# Minibinder variants against a UPF0033 domain-containing protein

The target was a UPF0033 domain-containing protein from Gammaproteobacteria.

Target sequence: MEELDTRHLLCPMPVIKLQKRMELLTPTDRIRVRATDPGVLHDIPAWCRIHGHQVMNVVELEEEILIDVEYGGADK

Starting binder sequence: GESMAQKLRRFSRYQRAVEREVDAAARRLLGPRASEEQVQRLLAIGRVILAERFFAGEPIDSPEEFKRAWEEIMRAAR

Backbone model:
């Protein structure tokens, strides 16, 4: 699974980086976003919903947030 | 032209300048019974679409234009 490090970046930058990386992915590919700005908890799901991707998992750890996203597969 | 870092700082400056008014606008659009989660979700949809347009190069050159664009997106998405 591909990983995208957005730790220490403020919103909207994590979502912008995710958008750019997702341009290189294809259906069923997954990417793990590492982030520290809690704004990703709303921004990434919103972005996924808009673009038809699926949030597979959200884990809030002590020092970071992990969000797993799958290209495609969201309800439309 | 403007670097990515300069663009991000300008985005953040505009967001800070208008965020209270946009928050109030989101609450007016959703009504007094909306949950905090509904409000935050609408704000995020607006912010994400606005960011895509801004970083793709749409000319948004003032806090007023930034606010108007964010409110327009929210109105369409509610």
């Amino acid at each position: 699974m591909e990983e995208l490090d957005t730790r220490h970046l403020l919103c909207p930058m994590p979502v912008i980086k995710l958008q750019k990386r997702m341009e290189l992915l294809t259906p069923t590919d997954r990417i793990r976003v590492r982030a520290t700005d809690p704004g990703v908890l709303h921004d990434i799901p919103a972005w996924c919903r808009i673009h038809g991707h699926q949030v597979m998992n959200v884990v809030e750890l002590e020092e970071e947030i992990l969000i797993d996203v799958e290209y495609g597969g969201a309800d439309k | 032209g403007e670097s990515m870092a300069q663009k991000l700082r300008r985005f953040s400056r505009y967001q800070r300048a208008v965020e209270r008014e946009v928050d109030a606008a989101a609450r007016r659009l959703l009504g007094p019974r909306a949950s905090e989660e509904q409000v935050q979700r609408l704000l995020a949809i607006g912010r994400v679409i606005l960011a895509e347009r801004f970083f793709a190069g749409e000319p948004i050159d003032s806090p007023e234009e930034f606010k108007r664009a964010w409110e327009e997106i929210m109105r369409a998405a509610r």

All structures and binding effects described here were predicted; none were measured.

## Q to E at position 40

With Q to E at position 40, the binder was predicted to bind about as well as the starting design, which remained the current lead. Both side chains lay against target H42 from the binder's second helix. Their similar shapes probably mattered more than the added charge.

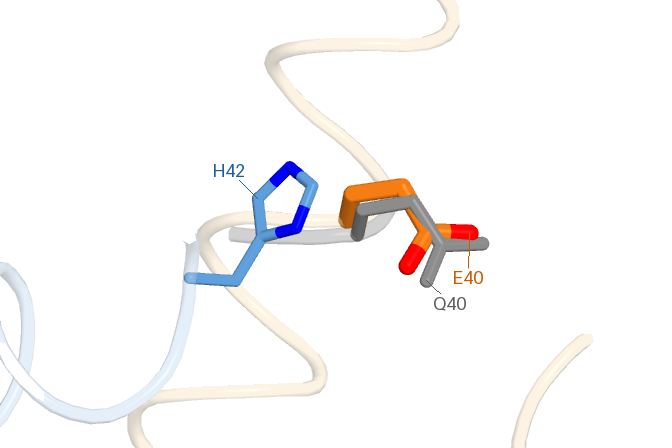
Q to E at position 40 beside target H42, with the old side chain gray, the new one orange and target residues blue. Here and below, any dashes link polar atoms that lie close in one sampled model; the discussion ignores those that don't recur across predictions.

## L to A at position 8

After L to A at position 8, the binder showed a loss in predicted affinity. In the first helix, L8 had rested on target P12 and M13. The variant could not be placed reliably, but alanine may have been too short to reach that patch.

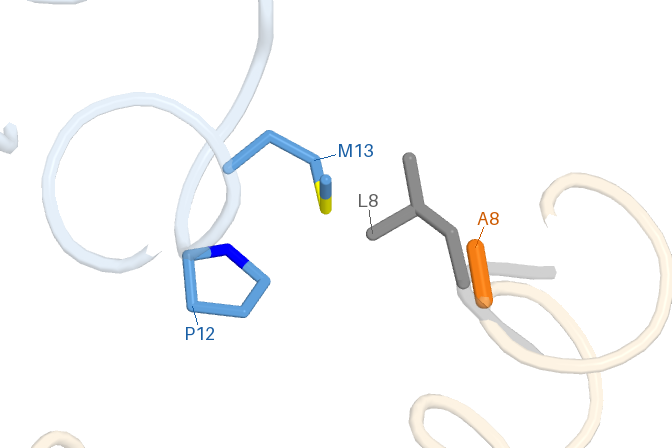
L to A at position 8, with target P12 and M13.

## L to P at position 8

In the predictions, L to P at position 8 appeared to compromise binding severely. No dependable bound arrangement emerged. Proline lacks a backbone amide hydrogen, so it may have distorted the first helix as well as giving up leucine's reach toward target P12 and M13.

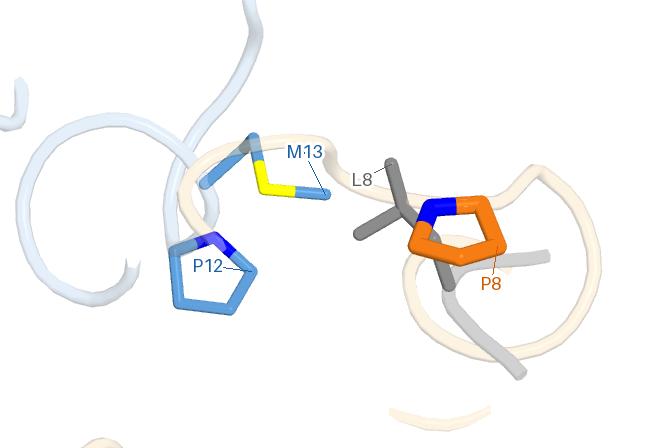
L to P at position 8, laid onto the current lead's pose, with target P12 and M13.

## S to L at position 12 and I to T at position 49

With S to L at position 12 and I to T at position 49, the binder was expected to bind far more avidly. In the first helix, S12 had made no lasting contact, whereas L12 grazed the target's loop residues L10 and C11. In the second helix, I49 had leaned on target I50, which T49 only brushed. Binder F55 also gained contact with target M13.

Leucine may have offered the loop a better nonpolar partner, but this variant could not separate the two mutations. Both were carried forward in the new lead.

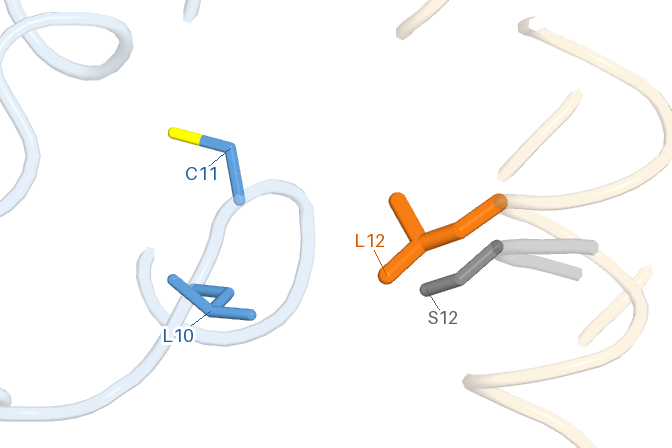
S to L at position 12, with target L10 and C11.

## A to M at position 44

After A to M at position 44, computed affinity fell far below that of the current lead. The second helix's A44 had sat against target H42, and the variant had no trustworthy placement. There was probably too little room for a long side chain.

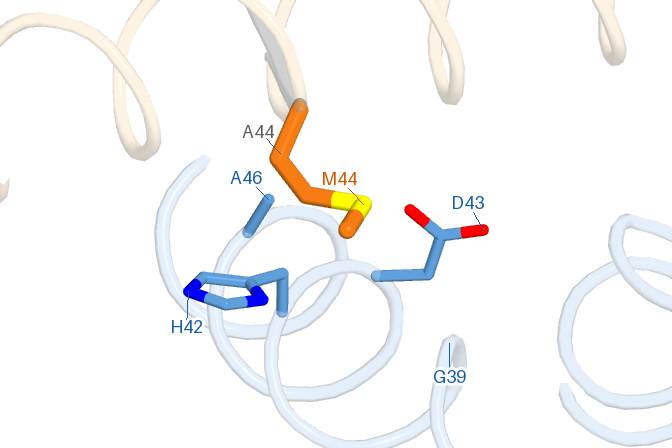
A to M at position 44, laid onto the current lead's pose, with target G39, H42, D43 and A46.

## E to R at position 52

Mutating E to R at position 52 appeared to weaken modelled binding greatly. From the second helix, E52 had contacted target Q19 and hydrogen-bonded to target W47 and H51. Arginine's placement was uncertain, but its longer, positive side chain presumably could not replace glutamate as a hydrogen-bond acceptor.

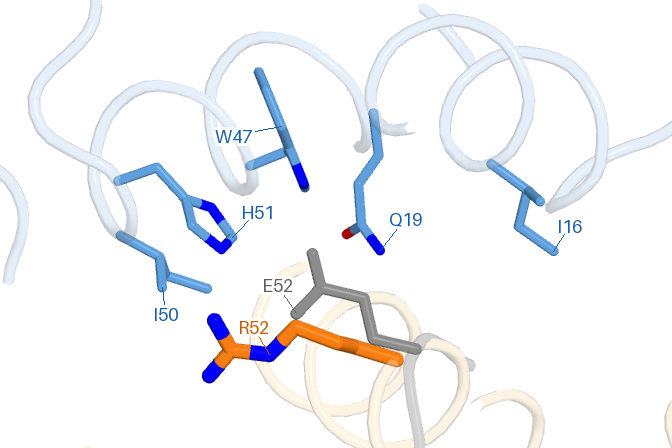
E to R at position 52, with target I16, Q19, W47, I50 and H51.

## A to G at position 51

With A to G at position 51, the binder was predicted to bind far less avidly. The methyl group of A51 had met target P12. Glycine kept no stable contact, and binder F55 lost its contact with target M13. Removing the methyl probably left a gap and may have loosened the second helix.

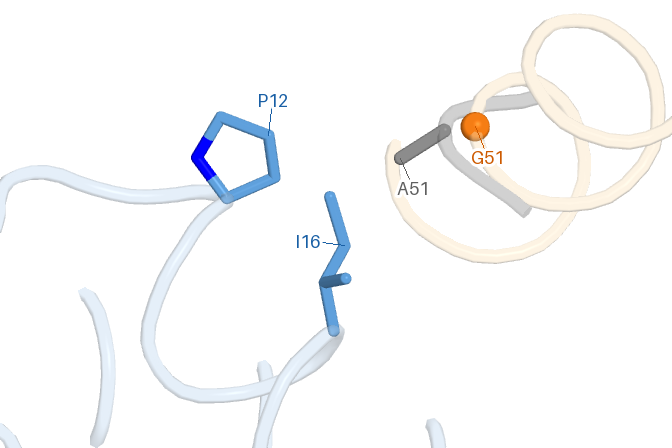
A to G at position 51, with target P12 and I16.

## I to V at position 45

After I to V at position 45, predicted affinity was about level with the current lead, which kept I45. This second-helix isoleucine had only skimmed target A46, R49 and I50, while valine settled against I50. Isoleucine's extra carbon apparently added little.

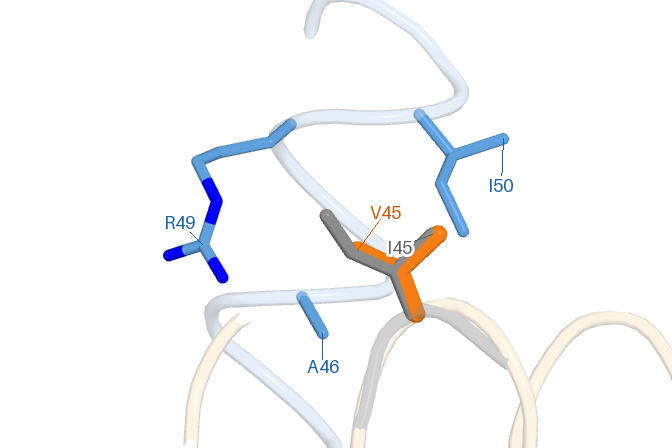
I to V at position 45, with target A46, R49 and I50.

## R to A at position 47

Changing R to A at position 47 appeared to undermine computed binding severely. R47, in the second helix, had formed a salt bridge with target D43. The variant could not be positioned with confidence, plausibly because alanine offered that acidic residue no charged partner.

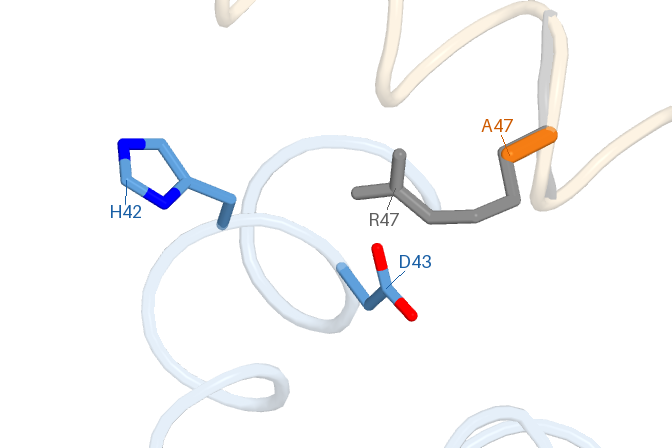
R to A at position 47, laid onto the current lead's pose, with target H42 and D43.

## I to L at position 45

With I to L at position 45, the binder was expected to bind less avidly. Like valine, leucine exchanged light contacts with target A46, R49 and I50 for packing against I50, so contacts did not explain the loss. The site may prefer branching close to the backbone, which isoleucine and valine share.

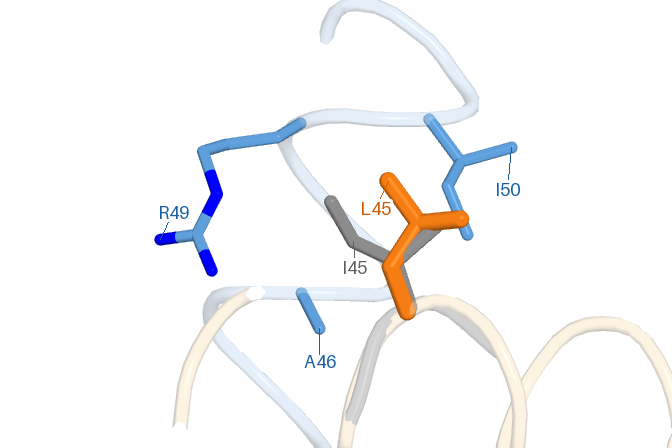
I to L at position 45, with target A46, R49 and I50.

## R to E at position 41

After R to E at position 41, the binder showed a gain in predicted affinity. In the second helix, R41 had lain against target R49, bringing two positive charges together. E41 formed a salt bridge with it instead, probably turning repulsion into attraction. This variant became the current lead.

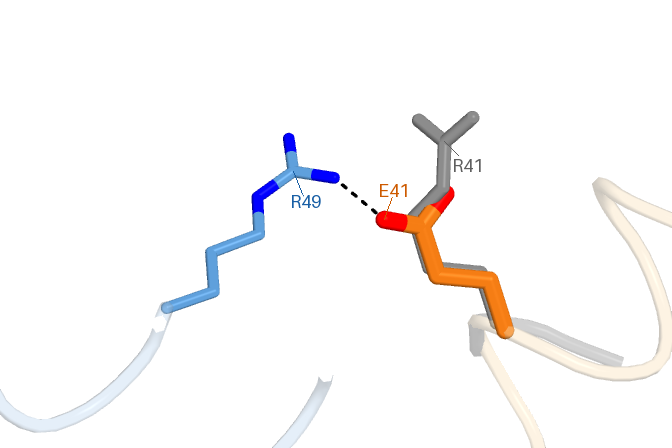
R to E at position 41, with target R49.

## R to N at position 47

In the predictions, R to N at position 47 appeared to impair binding greatly. The salt bridge to target D43 gave way to a glancing contact. Together with the alanine variant, this suggested that arginine's reach and charge mattered, and that polarity alone was insufficient.

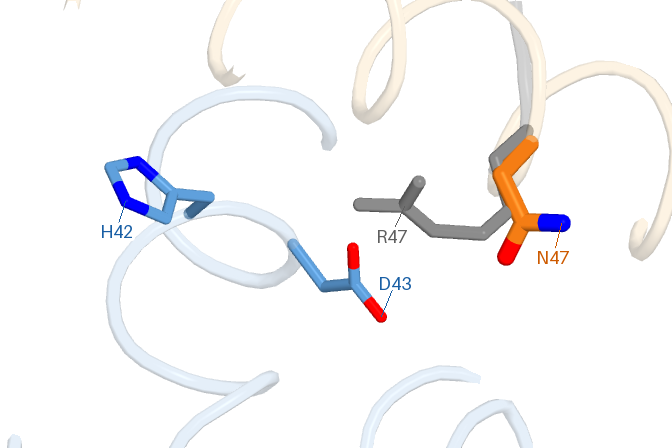
R to N at position 47, with target H42 and D43.

## V to R at position 48 and E to M at position 52

With V to R at position 48 and E to M at position 52, the binder was predicted to bind far less avidly. In the second helix, V48 had nestled among target V15, D43, A46 and W47, while E52 had hydrogen-bonded to target W47 and H51. No reliable complex emerged. Arginine may have crowded a largely nonpolar pocket, and methionine was unlikely to keep those hydrogen bonds, but neither mutation was tested alone.

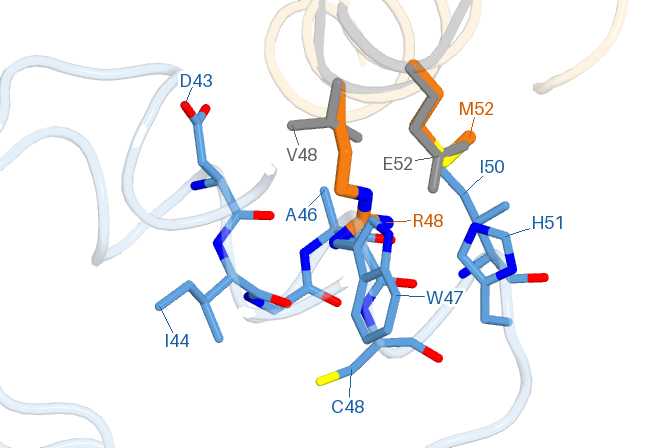
V to R at position 48 and E to M at position 52, laid onto the current lead's pose, with target D43 through C48, I50 and H51.

## T to I at position 49

After T to I at position 49, the binder lost computed affinity relative to the current lead. The restored isoleucine pressed against target I50, which threonine had touched only lightly, so the contacts left the loss unexplained. This reversal indicated that T49 helped in its own right, and it was kept.

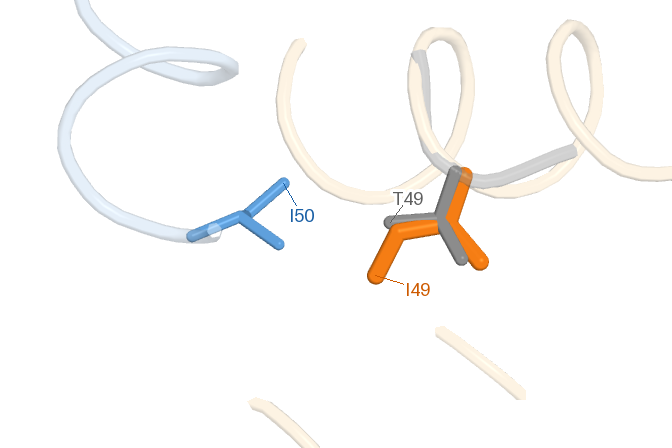
T to I at position 49, with target I50.

## L to F at position 12 and E to T at position 52

Combining L to F at position 12 with E to T at position 52 appeared to compromise modelled binding severely. F12 lay against target L10, C11 and P12, a fuller contact than leucine's. However, T52 merely grazed target I16 and Q19, losing the hydrogen bonds to target W47 and H51, and binder F55 parted from target M13. The result fitted the other losses of E52, although harm from F12 could not be excluded.

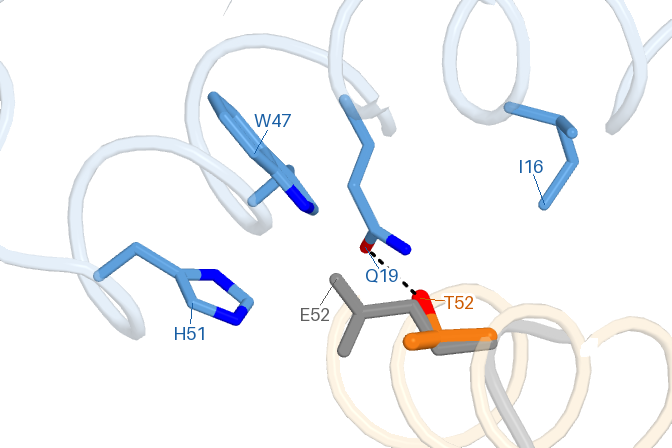
E to T at position 52, with target I16, Q19, W47 and H51.

## L to E at position 8

With L to E at position 8, the binder was expected to bind more avidly, and this variant became the current lead. E8 rested on target M13 as leucine had. Along the first helix, F11 gained contact with target M13, L12 settled against target L10, and Q15 hydrogen-bonded to the backbone of target C11. Binder I45 lost contact with target I50.

Unlike alanine or proline, glutamate may have preserved the necessary reach while letting the helix sit better against the target's loop.

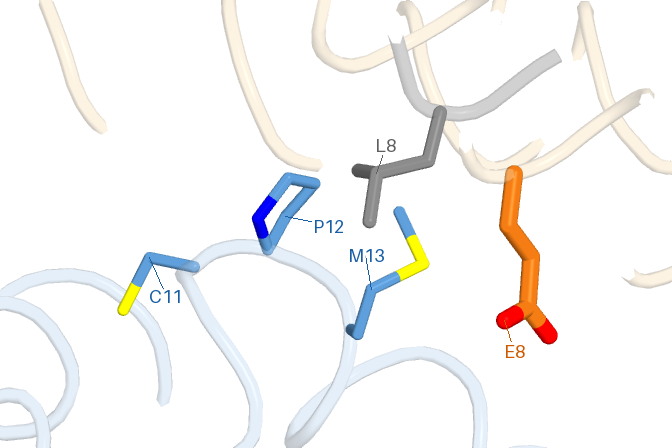
L to E at position 8, with target C11, P12 and M13.

## A to Q at position 44

After A to Q at position 44, the binder showed a large loss in predicted affinity. Glutamine still met target H42, but the hydrogen bonds from binder E37 to target H42 and from binder Q15 to target C11 disappeared. Binder F11 also lost contact with target M13. As with methionine, extra bulk probably kept the binder from seating closely.

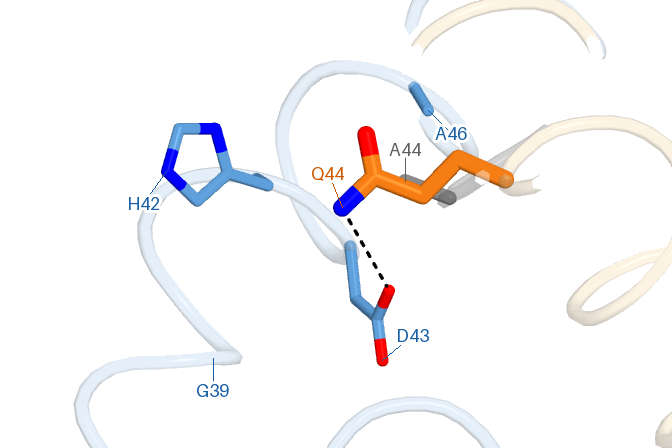
A to Q at position 44, with target G39, H42, D43 and A46.

## K to R at position 67

In the predictions, K to R at position 67 appeared to be neutral. Neither side chain made persistent target contact from this third-helix position, and the charge was unchanged. The current lead kept K67.

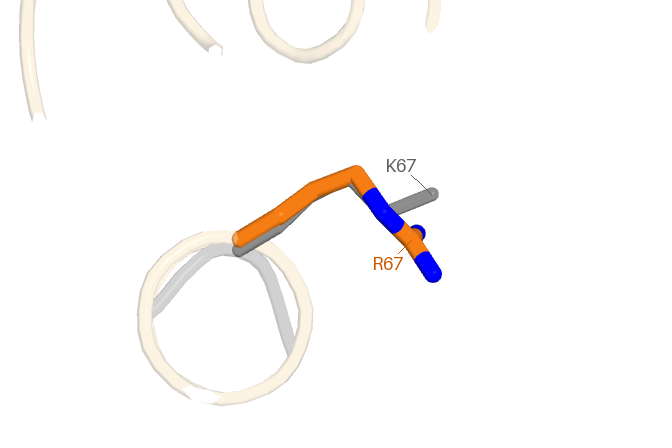
K to R at position 67, with no target residue near enough to draw.

## The final design

The best design overall combined L to E at position 8, S to L at position 12, R to E at position 41 and I to T at position 49. It was predicted to bind far better than the starting design, with a confidently modelled interface.

Final binder sequence: GESMAQKERRFLRYQRAVEREVDAAARRLLGPRASEEQVQELLAIGRVTLAERFFAGEPIDSPEEFKRAWEEIMRAAR

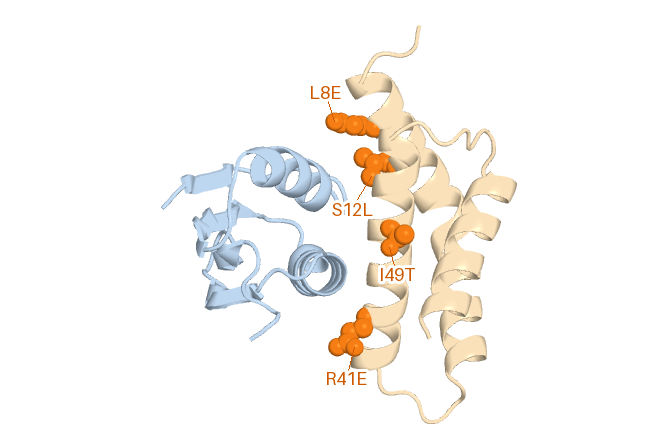
The final complex, with the target pale blue, the binder pale orange and the mutated side chains as orange spheres.

## What this target wanted from a binder

The predictions favored an interface centered on the binder's second helix. Position 47 needed a long, positive side chain for target D43, and position 52 a hydrogen-bond acceptor, glutamate, for target W47 and H51. Alanine suited positions 44 and 51. Nonpolar packing came from V48, against target V15 and W47, and F55, against target M13 and I16, although neither was mutated alone.

In the first helix, the favored design placed E8, F11, L12 and Q15 along target L10 through M13. At position 49, threonine was preferred to isoleucine. At position 41, glutamate was preferred to arginine, though its salt bridge was not among the final contacts, so relief of repulsion may have mattered more.

The predictions argued against bulk at position 44, glycine at 51, alanine or proline at 8, leucine at 45, positive charge facing target R49, and giving up binder R47 or E52.